Swaps in an antibody Fv against a Bacillaceae DUF3887 protein

The antibody covered a mostly helical face of a DUF3887 domain-containing protein from Bacillaceae, where glutamines and charged side chains surround a small nonpolar patch.

Target sequence: MLLLLLSACGGTKVDEETSEKMIQQAEGVVQLLNDQQYEELVETFDSTLKKELTEERLKEIEPILEESGDLEKFEKSSVEEKDGHYIVVLVAKHANDQRIFTVTINKSNQVSGLFVK

Starting Fv: VH: EVKLVESEGGLVQPGSSMKFSCTASGFTFSSYSMAWVRQVPGKGLEWVANIRRLGDKTDYLDSLKSRFIISRDNAKNILYLQMSSLKSEDTATYYCARLWFVFAMDYWGQGTTLTVSS VL: DIVMTQSQKFMSTSVGDRVSVTCKASQNINGFLAWYQQKPGQSPKALIYSASIRFSGVPDRFTGSGSGTDFTLTINNVQSEDLAYFCQQNDNNPSTFGGGTKLEIK

Structure prediction before any mutation:
């Protein structure tokens, strides 16, 4: 469903070079999640997210992600800046379905939010 | 433990070709972008090339992109650097490196030395 | 290309001292600054990324600071070895390194 980031959604536009960096970072984060590399994934988190999204909590979503099958590619992406954070939305194609990941990155380049649908 | 081991270097004449390989172990190779960096005697470190985790995008130092090709084999956990039309200024120690996202090279190989001399 | 300048090529210091290694970028690099340590005959070891974030396993006596174009690696409780320190920017291709600062430890 997500075809493009709408400029009317209230976020600030991010220049092309910064957007590319944030997308690459977010893709890496999602790849670590799908490969179940939780120790390394948690190292990307800011201190607040480390407390909220522990390795144990990450293991709880494994069955949901495993139902989708292997991650095959990222079809679409968008980046906006809001309230001092970069919000990266990735549309990922898996073997069995499509998933939408939202990765929030703070200005210190740490992951401050990770959400999957 | 993360390990990166470059193939043996050598002494070659100008105009020659050479291919370095880098065998990765101790981590999921396909989860990481990789890089080549060279260290020129007396001048320091110079970035050569990056390749994304799936091999679908590469970036090169502009002066090298016509002669150097970075590639990877994720099934074998090997990173490659194909070098052609070698010049004396390509003499350096070449390092295979793992990229921590877009930020830094968090693990480096031991380095392999290429000498290009007539 | 973004030029990374480490104005001090050599610094004399003593074990236990506090020393500051500086790095200046020719333009704003938006905090995409890494620090490396290199021992003679060895490959670089990563210390810090994003100007101030230590890699796992790096002692807290290494502290990165700075923003914009001016960055500092502070080394507390200097140890007894001749070591080199390099900065690197990853804001814009080509990624570029500083020329390095070598500590001479007495």
């Amino acid at each position: 469903m997500l075809l493009l980031l709408l400029s009317a959604c209230g976020g600030t536009k991010v220049d092309e070079e910064t957007s590319e960096k944030m997308i690459q970072q977010a893709e890496g984060v999602v790849q670590l999640l799908n490969d179940q590399q939780y120790e390394e994934l948690v190292e990307t988190f800011d201190s607040t997210l480390k407390k909220e999204l522990t390795e144990e909590r990450l293991k709880e979503i494994e069955p949901i992600l495993e139902e989708s099958g292997d991650l095959e590619k990222f079809e679409k992406s968008s980046v906006e800046e809001k309230d001092g954070h970069y919000i990266v939305v990735l549309v990922a194609k898996h073997a069995n379905d499509q998933r939408i990941f939202t990765v929030t990155i703070n200005k210190s380049n740490q992951v401050s939010g990770l959400f999957v649908k | 433990e993360v390990k990166l081991v470059e193939s043996e270097g050598g002494l070659v004449q100008p105009g020659s070709s050479m291919k370095f390989s880098c065998t990765a172990s101790g981590f999921t190779f396909s989860s990481y972008s990789m890089a080549w960096v060279r260290q020129v005697p007396g001048k320091g470190l110079e970035w050569v090339a990056n390749i994304r985790r799936l091999g679908d995008k590469t970036d090169y130092l502009d002066s090298l992109k016509s002669r150097f090709i970075i590639s990877r084999d994720n099934a074998k956990n090997i990173l490659y650097l194909q070098m052609s039309s070698l010049k004396s200024e390509d003499t350096a120690t070449y390092y295979c490196a793992r990229l921590w996202f877009v930020f830094a090279m968090d693990y480096w190989g031991q380095g392999t030395t290429l000498t290009v001399s007539s | 290309d973004i030029v990374m300048t480490q104005s001090q090529k050599f610094m004399s210091t003593s074990v236990g001292d506090r020393v500051s290694v500086t790095c200046k970028a020719s333009q704003n690099i938006n905090g995409f600054l890494a620090w490396y340590q290199q021992k003679p005959g060895q490959s670089p070891k990563a210390l810090i990324y994003s100007a101030s974030i230590r890699f796992s396993g790096v002692p807290d006596r290494f502290t990165g600071s700075g923003s914009g174009t001016d960055f500092t690696l502070t080394i507390n409780n200097v140890q007894s070895e001749d070591l080199a320190y390099f900065c690197q920017q990853n804001d814009n291709n080509p990624s570029t390194f500083g020329g390095g600062t070598k500590l001479e430890i007495k």

All structures were computed, and changes in binding reflect a prediction model's assessment of each interface, not measurements. Antibody residues are marked HC (heavy chain) or LC (light chain), and unmarked residues are the target's. Numbering is sequential along each chain. Each mutant was compared with its parent, the best design so far, and its swaps were kept only if it ranked higher.

HC phenylalanine 103 to leucine ranked lower than the starting design. The ring in CDR-H3 had rested against Gln25 and Asn109, whereas the mutant could not be placed reliably on the target. A broad, flat side chain may suit those amides better.

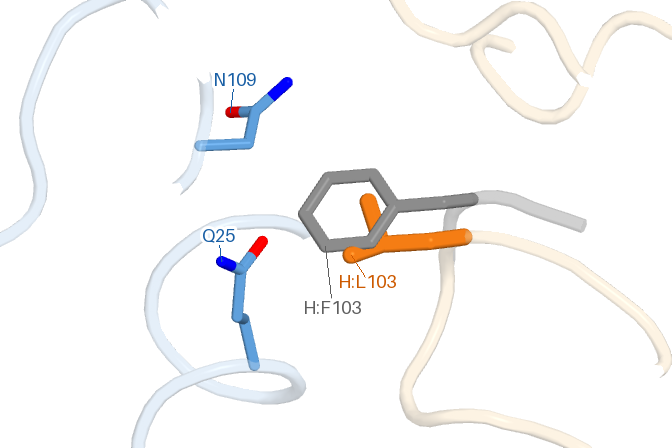
HC phenylalanine 103 (gray) to leucine (orange), with target Gln25 and Asn109 in blue. Dashes in these pictures mark polar contacts in a single prediction; the description keeps to bonds found in a majority of the models.

LC aspartate 91 to tryptophan was predicted to boost binding and was kept. This CDR-L3 position gave up a salt bridge to Lys21 but retained its backbone hydrogen bond, and the indole lay against Glu17, Thr18 and Lys21. The added packing apparently outweighed both that bridge and the lost links from HC Tyr32 to Glu40 and HC Lys57 to Glu20.

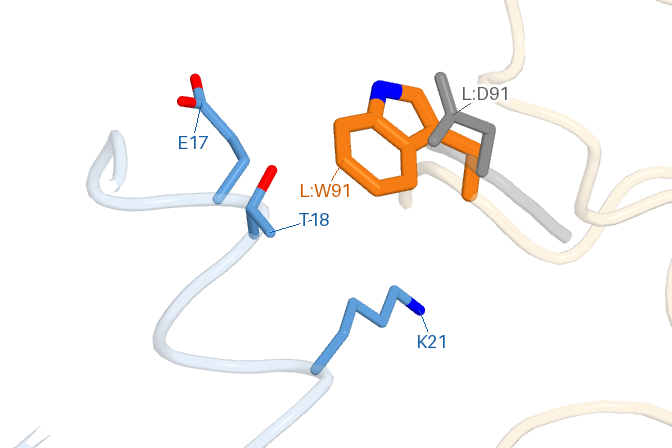
LC aspartate 91 to tryptophan, with target Glu17, Thr18 and Lys21.

HC serine 31 to valine left the ranking about level. In CDR-H1, a hydrogen bond to Asp35 gave way to packing against Gln31 and Asp35. Elsewhere, polar contacts formed with Glu40 while some packing at Gln37 and Leu32 disappeared, perhaps an even trade.

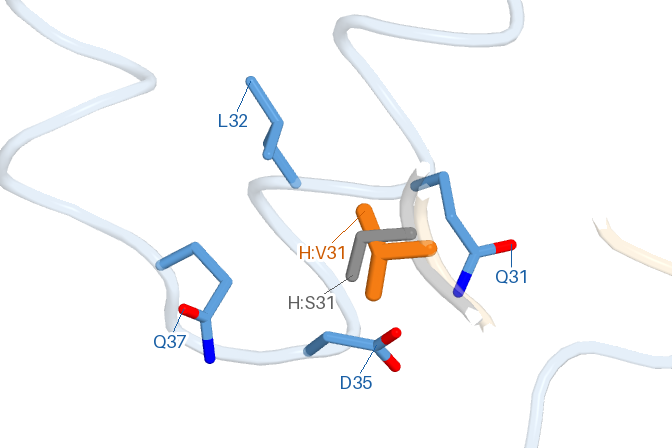
HC serine 31 to valine, near target Gln31, Leu32, Asp35 and Gln37.

With HC phenylalanine 103 to valine, the design ranked far lower. No dependable binding arrangement emerged once the ring against Gln25 and Asn109 was gone. Valine fared worse than the larger leucine, suggesting that reach mattered here.

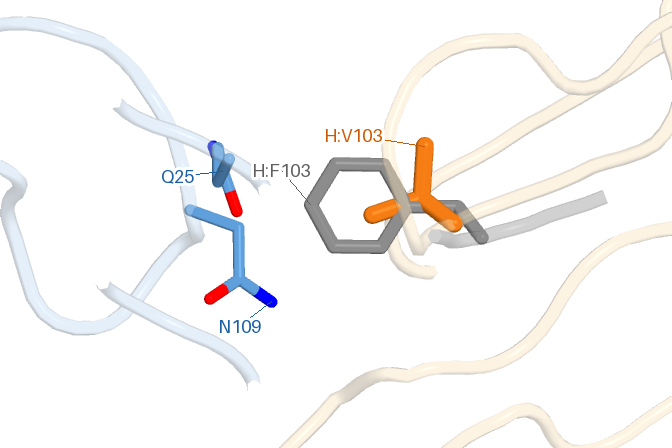
HC phenylalanine 103 to valine, beside target Gln25 and Asn109.

LC phenylalanine 32 to lysine was predicted to diminish binding sharply. The CDR-L1 ring had leaned on Lys21, and the mutant's position on the target was uncertain. Replacing a nonpolar surface with a positive charge beside another lysine was a plausible cause.

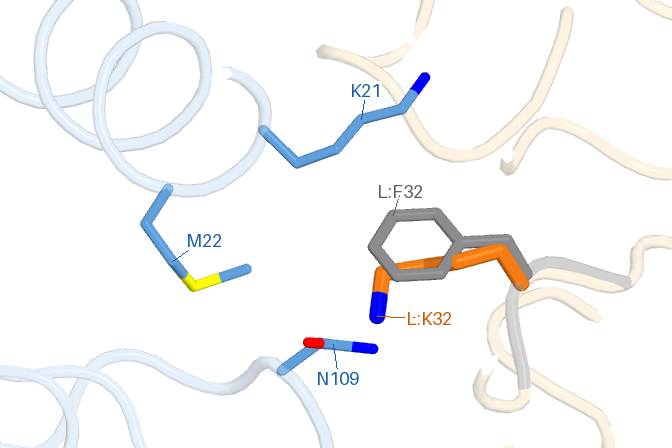
LC phenylalanine 32 to lysine, overlaid on the parent's pose, with target Lys21, Met22 and Asn109.

HC threonine 28 to glutamine, together with HC serine 30 to arginine, ranked higher, and both were carried forward. The glutamine lay against Asp35 and Gln37, without threonine's hydrogen bond to Gln37. Where serine had only grazed Gln31 and Asp35, arginine packed against Asp35 and formed a salt bridge. A positive charge should suit this acidic edge, but neither CDR-H1 swap was tested alone.

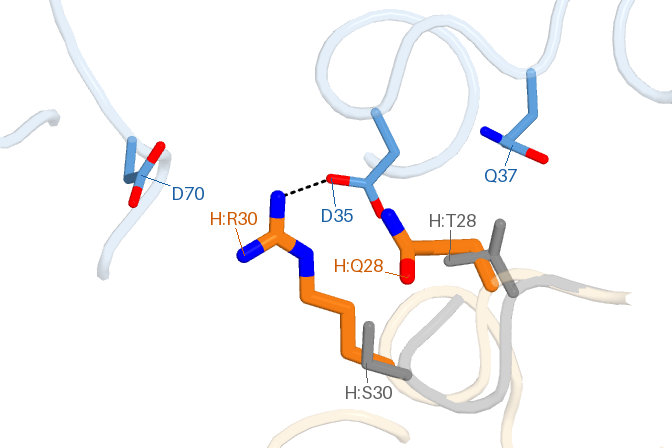
HC threonine 28 to glutamine and HC serine 30 to arginine, with target Asp35, Gln37 and Asp70.

HC phenylalanine 101 to leucine boosted predicted binding and gave the next parent. The CDR-H3 ring had spanned Gln25, Gly28, Val29, Leu32 and Thr44, while leucine settled on Gly28 and Thr44. Its neighbours gained contacts, HC Trp100 with Leu32 and HC Val102 with Gln25, so the smaller side chain may have let the loop seat better.

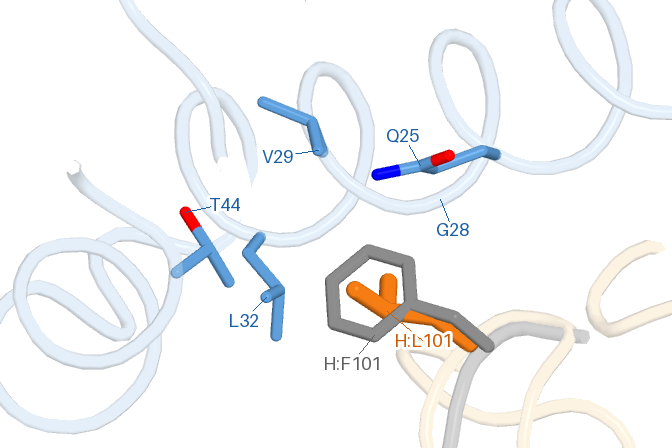
HC phenylalanine 101 to leucine, among target Gln25, Gly28, Val29, Leu32 and Thr44.

LC asparagine 90 to tryptophan made little difference to the ranking. Both residues hydrogen-bonded to Lys21 through the backbone, which may explain why CDR-L3 tolerated the extra bulk.

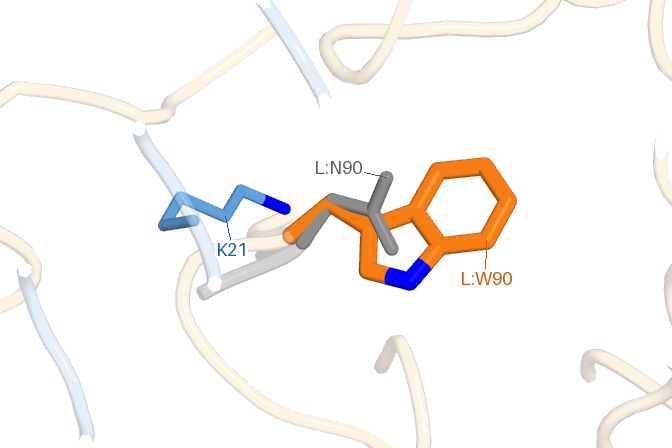
LC asparagine 90 to tryptophan, beside target Lys21.

HC leucine 101 to glutamate ranked far below the parent. Leucine had covered Gly28 and Thr44, and the mutant yielded no trustworthy complex. Burying a carboxylate on this largely nonpolar patch was probably too costly.

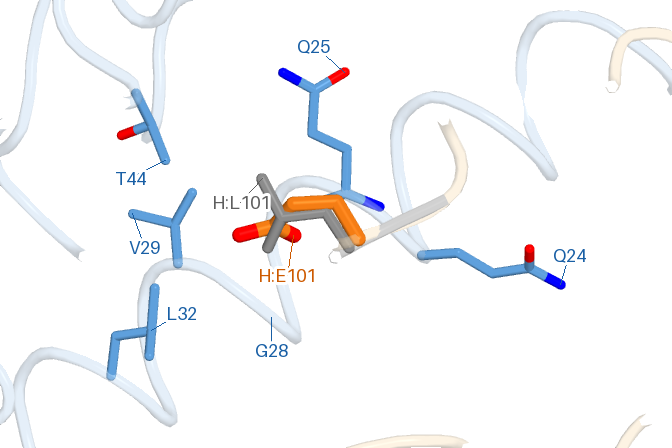
HC leucine 101 to glutamate, with target residues including Gly28, Val29, Leu32 and Thr44.

Pairing HC leucine 101 to isoleucine with HC valine 102 to isoleucine diminished predicted binding. HC Ile101 touched Gln25 and Thr44 but no longer Gly28, while HC Ile102 kept valine's contacts with Lys21, Gln24 and Gln25. Branching near the backbone may have fitted poorly over Gly28, though either swap could have been responsible.

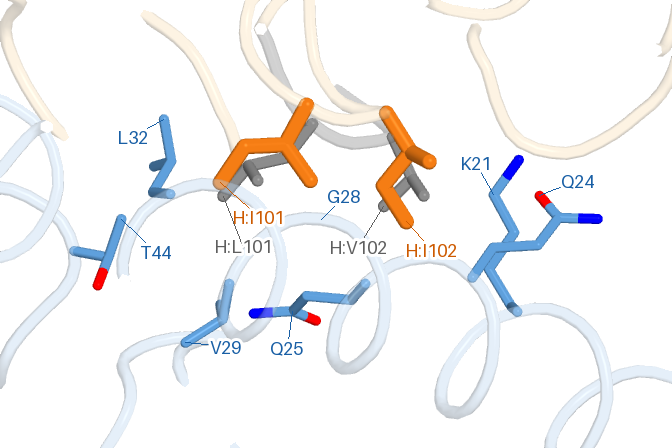
HC leucine 101 and HC valine 102 each to isoleucine, near target Lys21, Gln24, Gln25, Gly28 and Thr44.

The mutant combining HC serine 31 to alanine and HC leucine 101 to phenylalanine ranked far lower. Alanine touched Gln31 but could not supply serine's hydrogen bond to Asp35. With the ring restored, HC Trp100 lost Leu32 and Glu40, and HC Val102 lost Gln25. Undoing the earlier leucine gain probably explained part of the drop, and the missing hydroxyl may have added to it.

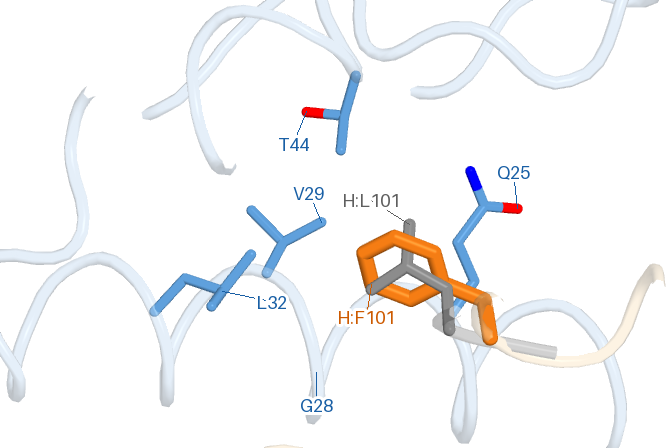
HC leucine 101 to phenylalanine, with target Gln25, Gly28, Val29, Leu32 and Thr44.

HC tryptophan 100 to serine was predicted to diminish binding. The indole had stretched across Leu32, Glu40 and Thr44, whereas serine found no lasting partner. HC Val102 also lost its packing, so the large ring may have helped position CDR-H3.

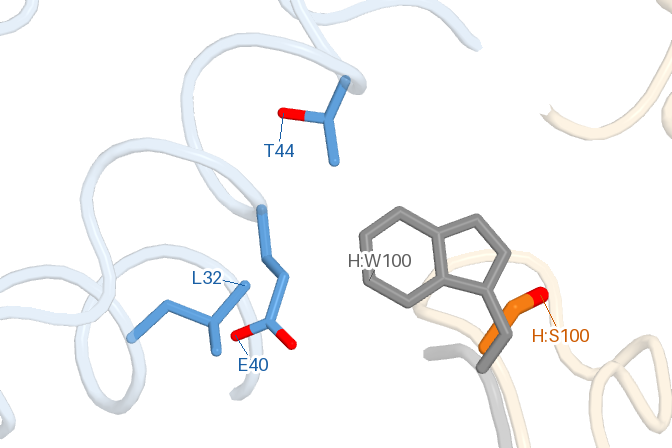
HC tryptophan 100 to serine, with target Leu32, Glu40 and Thr44.

LC asparagine 90 to aspartate ranked much lower. It kept the backbone hydrogen bond to Lys21 and added a salt bridge, while HC Val102 lost its packing there and LC Trp91 its backbone bond. These shifts did not readily explain so large a fall.

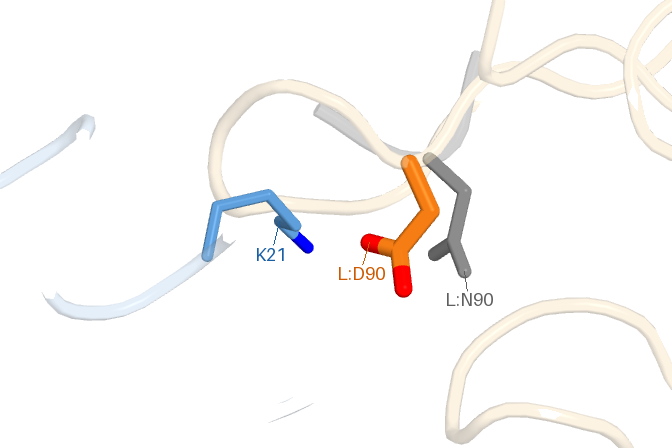
LC asparagine 90 to aspartate, beside target Lys21.

HC arginine 53 to threonine ranked higher and became the parent. Arginine in CDR-H2 had simply rested against Gln31; threonine kept that contact and added a hydrogen bond. HC Leu54 also reached Phe74, suggesting that the short side chain let the loop approach more closely, although some light-chain contacts were lost.

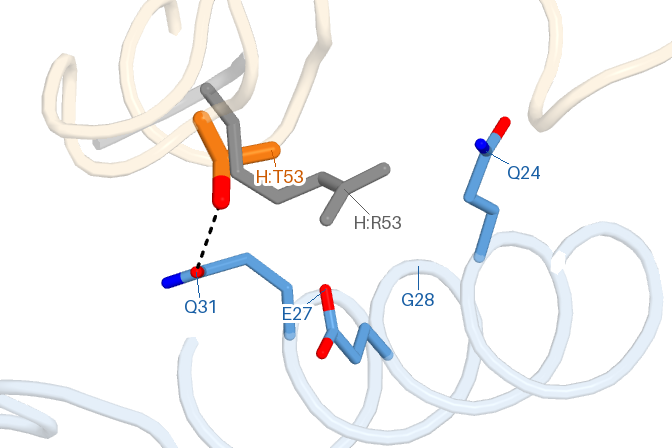
HC arginine 53 to threonine, with target Gln24, Glu27, Gly28 and Gln31.

Made together, HC tryptophan 100 to asparagine and LC tryptophan 91 to phenylalanine diminished predicted binding. Asparagine held none of the indole's contacts with Leu32, Glu40 and Thr44. Phenylalanine still covered Thr18 and Lys21 and reached Glu17, but the backbone bond to Lys21 disappeared. The heavy-chain loss resembled that seen with serine, though the two swaps' shares could not be separated.

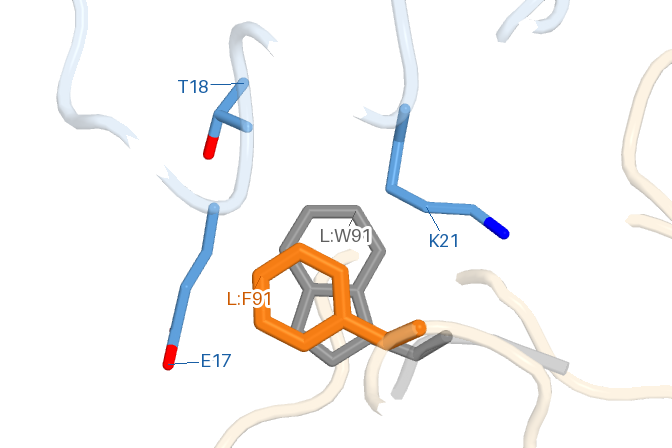
LC tryptophan 91 to phenylalanine, with target Glu17, Thr18 and Lys21.

LC asparagine 90 to glutamate ranked alongside the parent. The backbone bond to Lys21 persisted and no salt bridge appeared. Negative charge alone therefore seemed unlikely to explain the aspartate result.

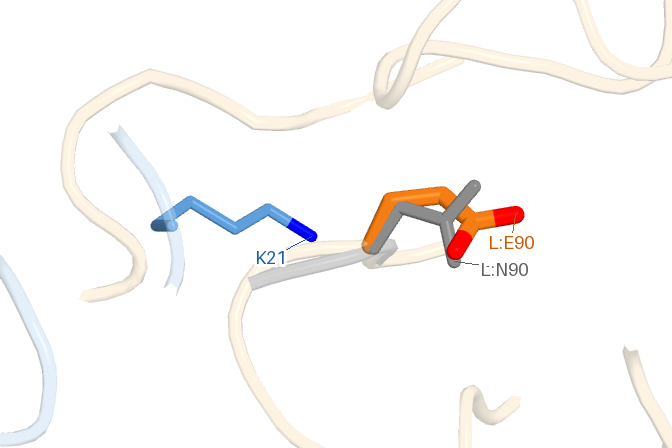
LC asparagine 90 to glutamate, beside target Lys21.

After HC aspartate 56 to leucine, predicted binding was essentially unchanged. Aspartate had only brushed Lys73, and leucine packed against it, but this CDR-H2 contact apparently added little.

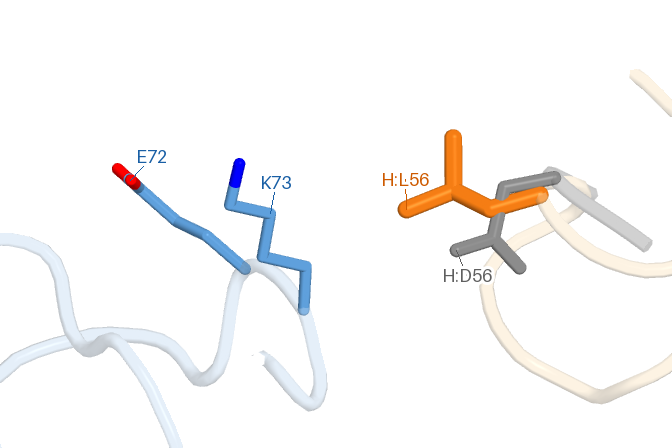
HC aspartate 56 to leucine, near target Glu72 and Lys73.

The best design carried HC threonine 28 to glutamine, HC serine 30 to arginine, HC arginine 53 to threonine, HC phenylalanine 101 to leucine and LC aspartate 91 to tryptophan. It ranked far higher than the start, with a confidently predicted interface.

Final Fv: VH: EVKLVESEGGLVQPGSSMKFSCTASGFQFRSYSMAWVRQVPGKGLEWVANIRTLGDKTDYLDSLKSRFIISRDNAKNILYLQMSSLKSEDTATYYCARLWLVFAMDYWGQGTTLTVSS VL: DIVMTQSQKFMSTSVGDRVSVTCKASQNINGFLAWYQQKPGQSPKALIYSASIRFSGVPDRFTGSGSGTDFTLTINNVQSEDLAYFCQQNWNNPSTFGGGTKLEIK

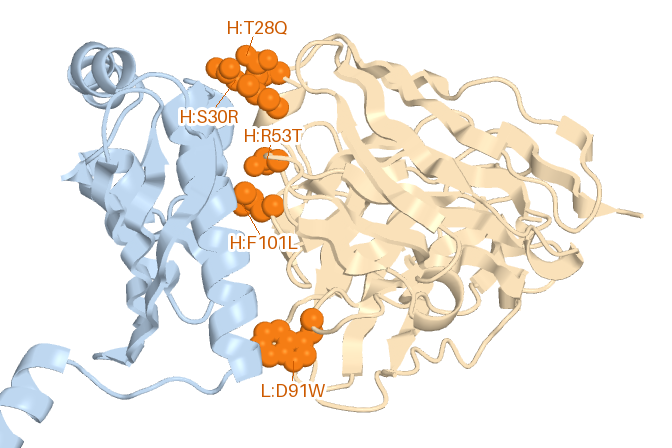
The final complex, with the target pale blue, the Fv pale orange and side chains that differ from the start as orange spheres.

Against this target, the predictions favored a nonpolar CDR-H3 over the helical face: large aromatics at HC Trp100 and HC Phe103, with a medium-sized HC Leu101 over Gly28, Val29 and Thr44. Around Lys21 they preferred the rings of LC Phe32 and LC Trp91 to charged side chains. At the polar edge they favored a short hydrogen-bonding HC Thr53 at Gln31, and the pairing of HC Gln28 with HC Arg30, whose charge met Asp35 and Asp70 in the final model. They argued against shrinking the CDR-H3 aromatics at HC 100 and HC 103, and against glutamate at HC 101, lysine at LC 32 or aspartate at LC 90.